Recognition of a conjugal transfer protein by an antibody Fv

A site that mixes small hydrophobic side chains, exposed backbone and charged groups poses a problem: a binder must cover the nonpolar surface while giving partners to the polar groups it takes out of water. Here the site belonged to a TrbM/KikA/MpfK family conjugal transfer protein from Enterobacteriaceae. All structures and effects on binding were computed rather than measured.

Target sequence: PCKTLACMVAKSGGEFGSVGDSDCSGSIADFFNIGKKNKHGFLPKHTADARKEFLRECSGAEQNTAAVSRVISMFGRIRKD

Starting Fv: VH: EVQLQQSGPVLVKPGASVKISCKASGYTFTDDNMHWVRQSNGKSLEWIGRIDPKNGKTSYKHNFKDKASLTVDKSSSTAYMELHSLTSEDSAVYYCARWFLSYWGQGTTLTVSS VL: QAVVTQESALTTSPGETVTLTCRSSTGAVPYLRITNWVQEKPDHLFTGLIAGTLFLLPGVPARFSGSLIGDKAALTITGAQTEDEAIYFCALLYKKYVVFGGGTKLTVL

Modelled complex:
């Protein structure tokens, strides 16, 4: 979870494919693989909540609330394949 | 606990080659790239390159492409850097580092002296 | 090839707030780069502080924070302490390579 948070913060800065691409690609996939849906389709709000809980599993997340909020604001509701 | 234990100090003559080791413990070795960095006598840090331990794929800074060769041994969780055609300008402390350069080995002092 | 610039030296006093900056010659830091901050203390002791520009590493004192100020990455120490006397390097992780800044020697008097 900590590596995923650091990688998603880097992604929030714009370009995803930097030198850290091979360092981050798996961690970024882990974040976006979290999704919630029901019979009516994708649930953006529930997805954002689940992704936020995942990032909060990082032992440093309490010291990094601004970073968590930024990542969830930008990517928490996004459906990605 | 994550640890990166490097091999001991090395003294060699110009023209020699050396191989520095970095033994990893406390994490799954193949989950993260290993970076190599040097520092010459209190000067700035220079990134040498990195290796993906899953597949052995490497990237090097241009000026180190012919100087350094990075390898891994998955069975021993050890990364290696071989340095070639050494000159006195290669005298430095060499480090391995992982996780966005957050966790560093203790350093290996290389002295190239005639 | 990119050049990463830091202040060569800064002096502060215990309790003061000090900000170290990190700038790339190839453009603004905020939109492209993983910026990491590393502390070097005597006997070659390197410790990571900040990853991904903003992420405070576990175990690092809360007085350290990372940010973006204009086109630069920044490391701020809020309430500097005497043990914070050290050399601070930033590293910008580019697509194919990593570039370190020259380091900032912080003196706390």
């Amino acid at each position: 979870p900590c590596k995923t948070l650091a990688c998603m913060v880097a992604k929030s800065g714009g370009e995803f494919g930097s030198v850290g691409d091979s360092d981050c690609s798996g961690s970024i996939a882990d974040f976006f693989n979290i999704g919630k849906k029901n019979k009516h389709g994708f649930l953006p709000k529930h997805t954002a909540d689940a992704r936020k809980e995942f990032l909060r599993e990082c032992s440093g997340a309490e010291q990094n609330t601004a970073a968590v909020s930024r990542v969830i604001s930008m990517f928490g509701r996004i459906r990605k394949d | 606990e994550v640890q990166l234990q490097q091999s001991g100090p090395v003294l060699v003559k110009p023209g020699a080659s050396v191989k520095i080791s970095c033994k990893a413990s406390g994490y799954t070795f193949t989950d993260d790239n290993m970076h190599w960095v040097r520092q010459s006598n209190g000067k700035s840090l220079e990134w040498i390159g990195r290796i993906d331990p899953k597949n052995g794929k490497t990237s090097y800074k241009h000026n180190f492409k012919d100087k350094a060769s990075l390898t891994v041994d998955k069975s021993s969780s050890t990364a290696y850097m071989e340095l070639h055609s050494l000159t006195s300008e290669d005298s430095a402390v060499y480090y391995c580092a992982r996780w966005f350069l957050s966790y560093w080995g203790q350093g290996t002092t290389l002295t190239v002296s005639s | 090839q990119a050049v990463v610039t830091q202040e060569s030296a800064l002096t502060t006093s215990p309790g003061e707030t000090v900000t170290l900056t990190c700038r790339s010659s190839t453009g603004a830091v905020p939109y492209l780069r993983i910026t990491n901050w590393v502390q070097e203390k005597p006997d070659h002791l390197f410790t990571g502080l900040i990853a991904g520009t903003l992420f405070l590493l576990p175990g690092v004192p809360a007085r350290f924070s990372g940010s973006l100020i204009g086109d630069k990455a920044a490391l701020t120490i809020t309430g500097a302490q005497t043990e914070d006397e050290a050399i601070y390097f930033c590293a910008l992780l580019y697509k194919k390579y990593v570039v370190f800044g020259g380091g900032t020697k912080l003196t706390v008097l």

Binder residues are marked HC (heavy chain) or LC (light chain) and numbered sequentially along each chain; unmarked residues are the target's. Each trial modified the template, the best design up to that point.

Trial 1 changed HC N to L at position 33 and LC F to Y at position 55. The asparagine had hydrogen-bonded to S22 and D23, and the phenylalanine had rested against L5, A6, C58 and N64. Basically, the pair pushed predicted binding downward. No reliable pose emerged, so lost hydrogen bonds and a poorly accommodated hydroxyl both remained possible causes.

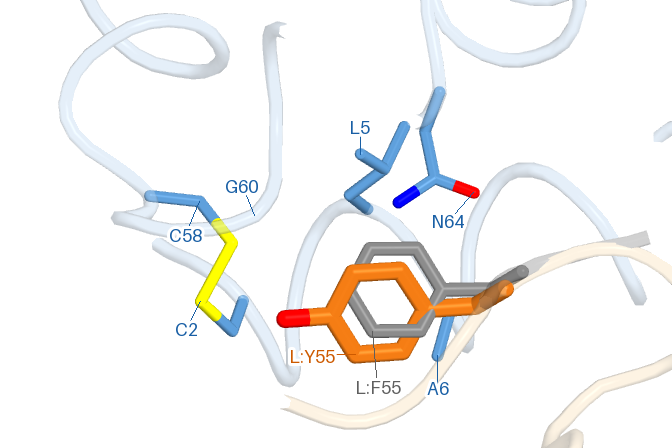
LC F to Y at position 55, overlaid on the template's pose near L5, A6 and N64, with the old side chain gray, the new orange and target residues blue. Throughout, dashed lines are the polar contacts of just the one model drawn; the description keeps to bonds found in a majority of the models.

Trial 2 changed HC F to H at position 100 and LC F to I at position 55. The HC ring had touched A6, C7 and C24, next to the LC ring's patch. The thing to know about this pair is that it left the modelled interaction about as strong, and the template stayed. Histidine found no steady partner, while isoleucine still met L5 and A6. The pose shifted, and new contacts, including LC P58 against C2, may have compensated.

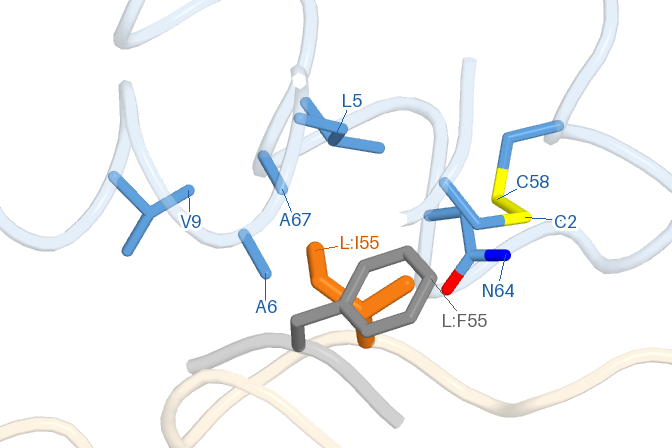
LC F to I at position 55, with L5, A6, V9 and N64.

Trial 3 changed LC I to T at position 34 and LC L to W at position 93. The isoleucine had lain against A10, while the leucine had only grazed S18 and D23. With both in place, predicted binding was stronger, and this design became the template. Threonine kept the A10 contact, tryptophan covered V19, G20 and D23, and HC W47 now reached V19. The large indole probably filled underused space, although neither mutation was tested alone.

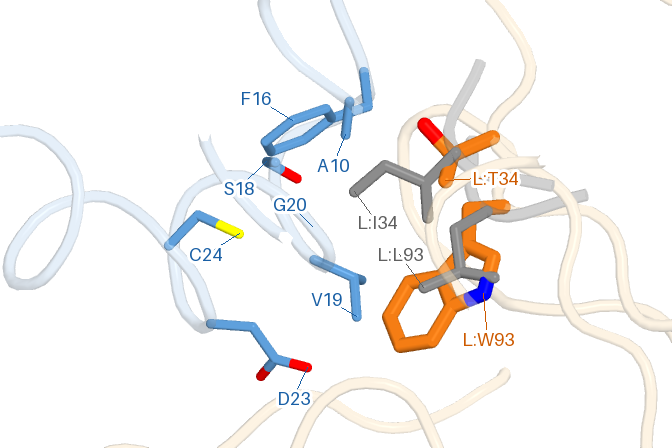
LC L to W at position 93 and I to T at position 34, with A10, V19, G20 and D23.

Trial 4 changed HC R to L at position 50 and LC L to Y at position 56. The arginine had hydrogen-bonded to S22; the leucine had touched Q63 and bonded through its backbone to N64. In essence, these mutations lowered computed binding. In a shifted pose, the new leucine met D21 and tyrosine retained only Q63. HC N33 also lost its hydrogen bonds to S22 and D23, suggesting that packing could not replace this polar network.

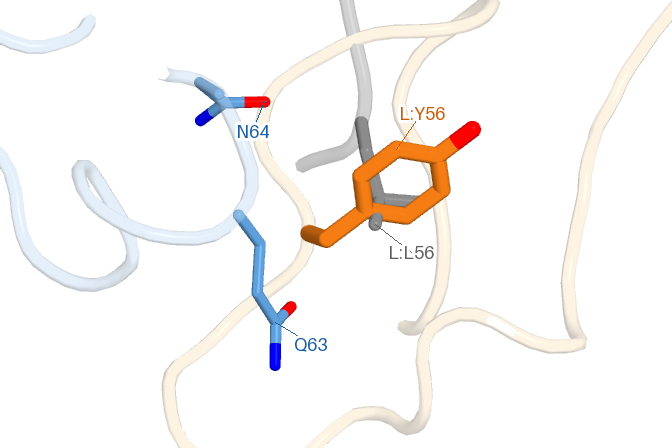
LC L to Y at position 56, with Q63 and N64.

Trial 5 changed LC G to R at position 52 and LC K to I at position 96. The glycine had brushed V9 and A10, and the lysine S18 and V19. The point to note is that the pair weakened the predicted interaction. Arginine pressed on A6 and A10, while isoleucine stayed peripheral. HC F100 lost A10 and HC W47 lost V19, so the added bulk may have displaced better contacts.

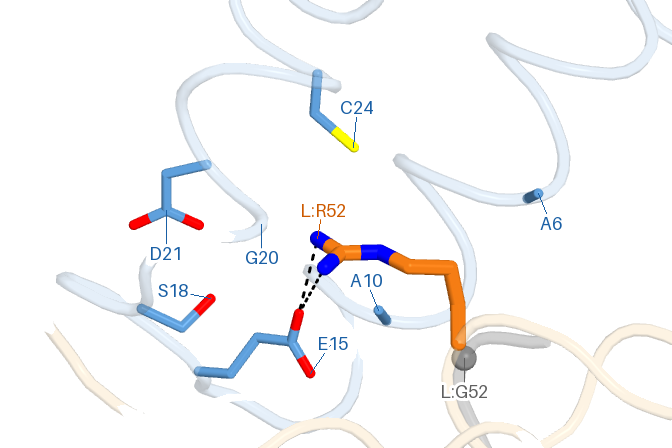
LC G to R at position 52, with A6, A10 and E15.

Trial 6 changed LC L to M at position 54 and LC F to D at position 55. The leucine had contacted V9, and the phenylalanine L5, A6 and N64. With these in place, modelled binding was far weaker than the template's. No dependable pose was found, but burying a carboxylate against a nonpolar helix face would plausibly be costly.

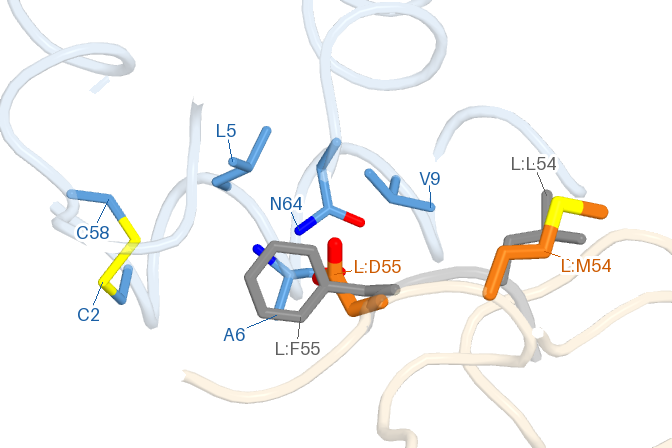
LC F to D at position 55 and L to M at position 54, overlaid on the template's pose near L5, A6 and V9.

Trial 7 changed LC R to E at position 33 and LC K to F at position 96. The arginine had only skimmed E15, and the lysine S18 and V19. Basically, predicted binding moved nowhere, and the template was kept. The replacements made the same glancing contacts, suggesting that these side chains mattered little in this pose.

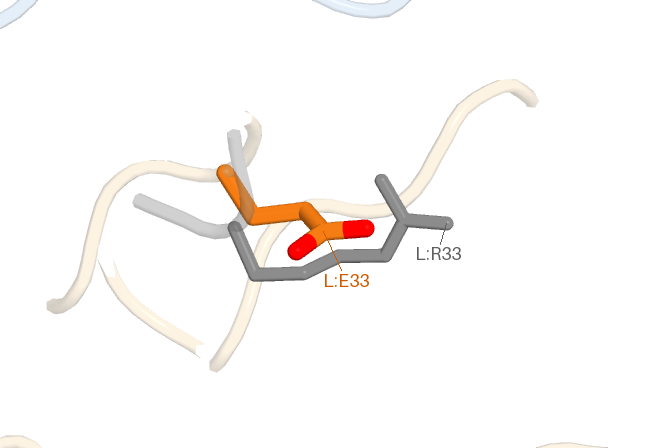
LC R to E at position 33, with no target residue near enough to draw.

Trial 8 changed HC F to R at position 100, LC F to I at position 55 and LC K to V at position 96. HC F100 had touched C7, A10 and C24 and bonded through its backbone to D23; the LC residues had covered the L5 patch and grazed V19, respectively. The thing to know is that the combination greatly weakened the computed interaction. It gave no trustworthy pose. Since the isoleucine had been tolerated earlier and LC position 96 seemed permissive, arginine's charge in a nonpolar niche was the likeliest cause.

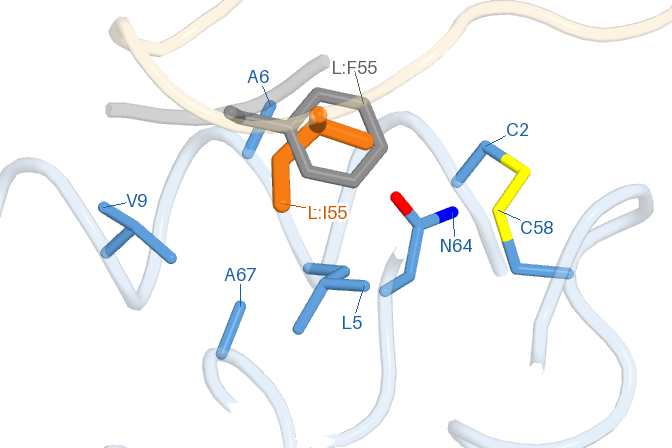
LC F to I at position 55, with C2, L5, A6 and N64.

Trial 9 changed HC H to T at position 35 and LC F to W at position 55. The histidine had hydrogen-bonded to D23, and the phenylalanine had met L5, A6 and N64. With both in place, predicted binding was much weaker. The pose was uncertain, leaving a lost D23 bond and an oversized ring as candidate explanations.

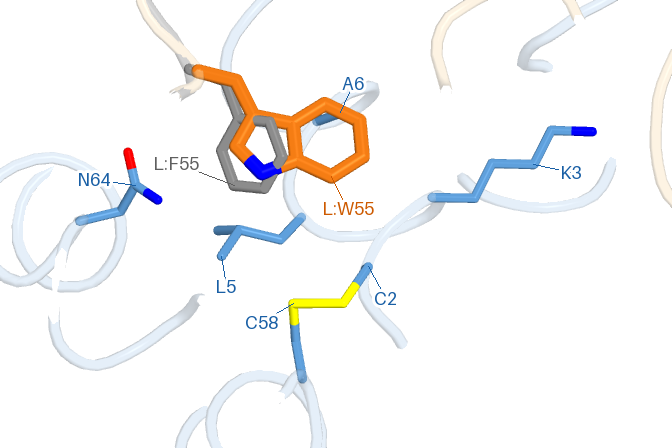
LC F to W at position 55, overlaid on the template's pose near K3, L5, A6 and N64.

Trial 10 paired LC F to W at position 55, on the same patch, with LC P to T at position 58, where proline had touched C2. In short, the pair drove computed binding far downward. Again no reliable pose emerged. The shared tryptophan pointed toward crowding, although the accompanying mutations could have contributed.

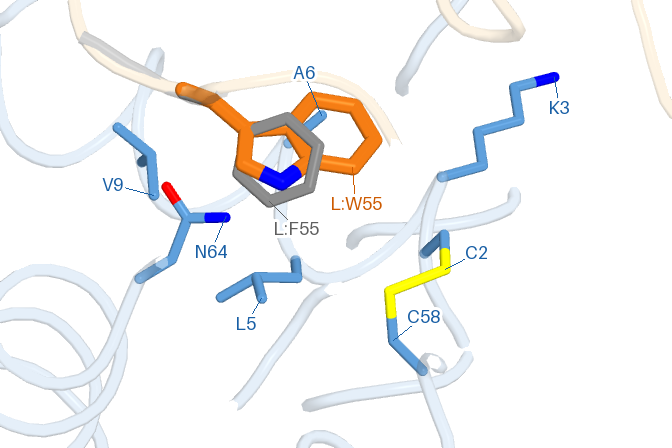
LC F to W at position 55, overlaid on the template's pose near C2, L5, A6 and V9.

Trial 11 changed LC Y to D at position 31 and LC F to Y at position 55. The former residue had grazed G13, and the latter had covered L5, A6 and N64. What matters is that the pair weakened the modelled interaction. Aspartate made no steady contact, and tyrosine kept the ring's partners. Elsewhere, HC H35 lost its D23 bond and HC W47 lost V19, perhaps because accommodating the hydroxyl nudged the interface.

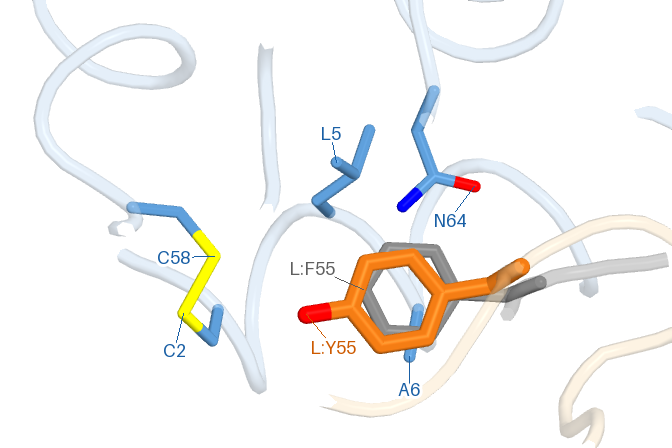
LC F to Y at position 55, with L5, A6, C58 and N64.

Trial 12 changed HC W to F at position 99, LC G to S at position 52 and LC L to D at position 56. Tryptophan had lain against K3 and A6, glycine near V9 and A10, and leucine against Q63. With these mutations in place, predicted binding was weaker. Phenylalanine met C2 and K3, serine hydrogen-bonded to the A6 backbone, and aspartate kept the backbone bond to N64 but lost Q63. HC F100 lost A10 and its D23 bond, and together the losses probably outweighed the gains.

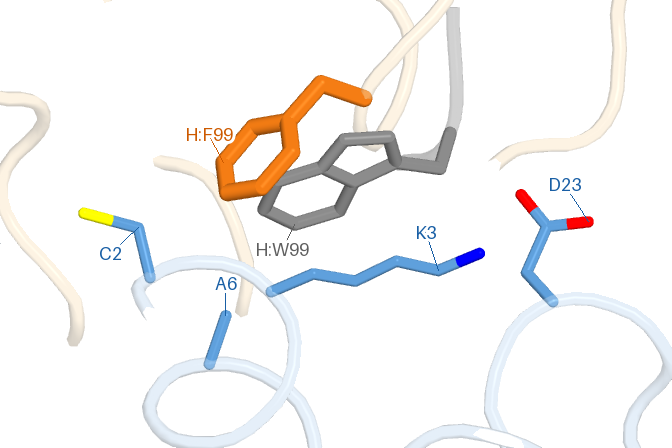
HC W to F at position 99, with C2, K3, A6 and D23.

Trial 13 changed F to V at both HC position 100 and LC position 55, removing the rings beside C7 and C24 and beside L5 and A6. Basically, computed binding stayed about level, and the template was retained. The HC valine touched K3, while the LC valine kept L5 and A6. The contacts did not explain why losing so much packing cost so little.

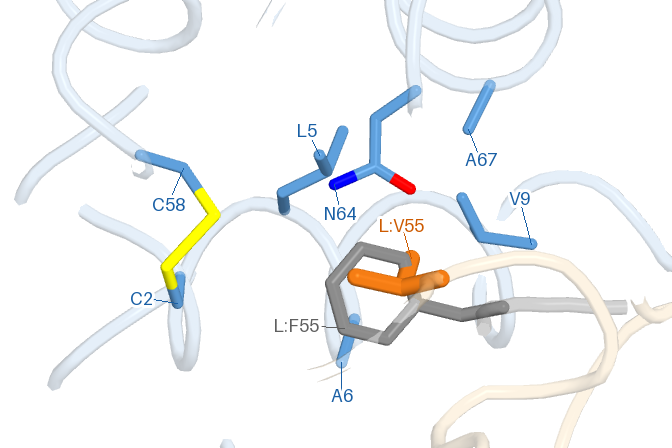
LC F to V at position 55, with L5, A6, V9 and N64.

Trial 14 changed HC H to K at position 35 and HC L to I at position 101. The histidine had hydrogen-bonded to D23; the leucine had no steady target contact. The thing to know about this pair is that it strengthened the predicted interaction, and both mutations entered the template. Lysine formed a salt bridge with D23, while isoleucine remained unengaged. Charge pairing was the likely benefit, though it was not isolated.

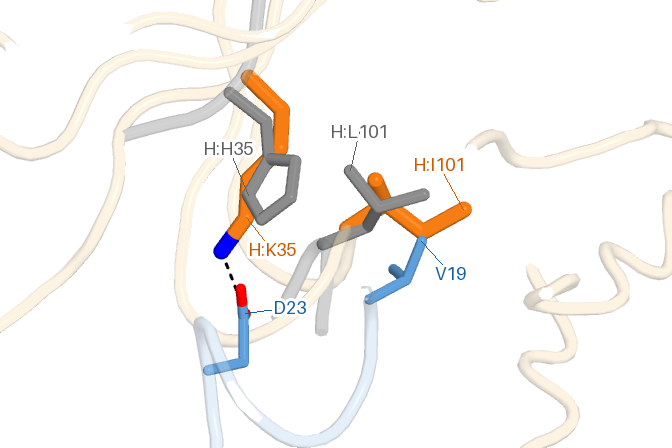
HC H to K at position 35 and L to I at position 101, with V19 and D23.

Trial 15 changed LC L to R at position 32, LC T to Y at position 35 and LC K to D at position 96. Leucine had brushed G13, threonine had no steady partner, and lysine had skimmed S18 and V19. With these in place, modelled binding was stronger, and all were kept. LC R32 and LC T34 now formed backbone-to-backbone hydrogen bonds with E15, and LC W93 reached F16. Tyrosine made no steady contact and aspartate stayed peripheral. The mutations may jointly have seated the LC loop more closely against the target's.

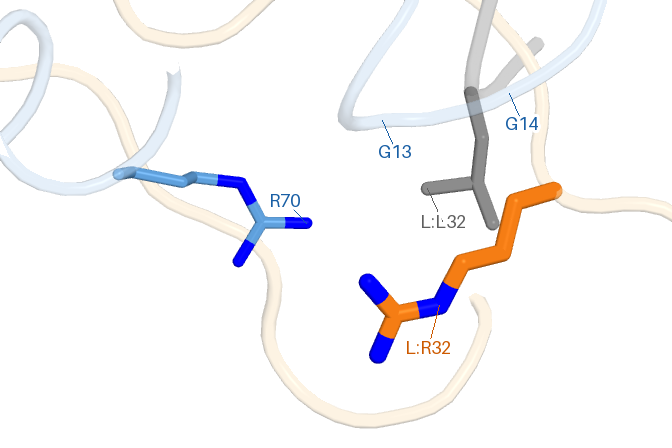
LC L to R at position 32, with the earlier binder overlaid on the variant's pose near G13, G14 and R70.

The design from trial 15 was the best overall, with a confidently modelled interface and far stronger predicted binding than the start. It carried the mutations of trials 3, 14 and 15.

Final Fv: VH: EVQLQQSGPVLVKPGASVKISCKASGYTFTDDNMKWVRQSNGKSLEWIGRIDPKNGKTSYKHNFKDKASLTVDKSSSTAYMELHSLTSEDSAVYYCARWFISYWGQGTTLTVSS VL: QAVVTQESALTTSPGETVTLTCRSSTGAVPYRRTYNWVQEKPDHLFTGLIAGTLFLLPGVPARFSGSLIGDKAALTITGAQTEDEAIYFCALWYKDYVVFGGGTKLTVL

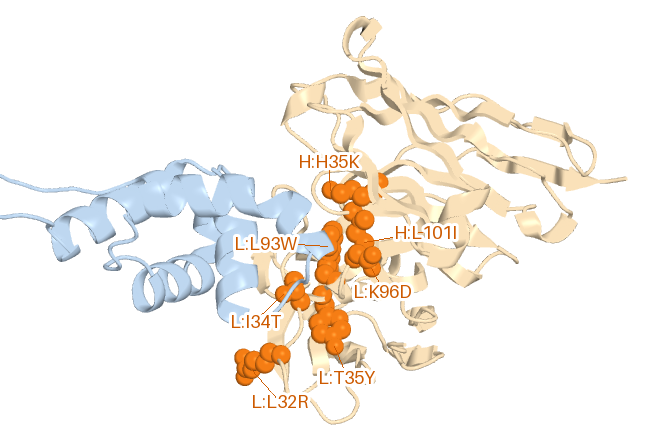
The whole final complex, with the target pale blue, the binder pale orange and side chains that differ from the start as orange spheres.

The predictions favored polar partners around S22 and D23: lysine at HC position 35, with HC N33 and HC R50 retained. They favored a large aromatic at LC position 93 over F16, V19 and G20, and backbone pairing with E15 through LC R32 and LC T34. Salt bridges from HC D32 to K3 and LC R33 to E15 accompanied these contacts.

Against the helical surface, the favored design kept hydrophobic HC W99, HC F100, LC L54, LC F55 and LC L56. LC position 55 tolerated isoleucine or valine, and HC position 100 histidine or valine. Because mutations always came in groups, the warnings remained inferences, but the predictions disfavored tyrosine, tryptophan or aspartate at LC position 55, arginine at HC position 100, added bulk at LC position 52, and nonpolar replacements for the partners of S22 and D23.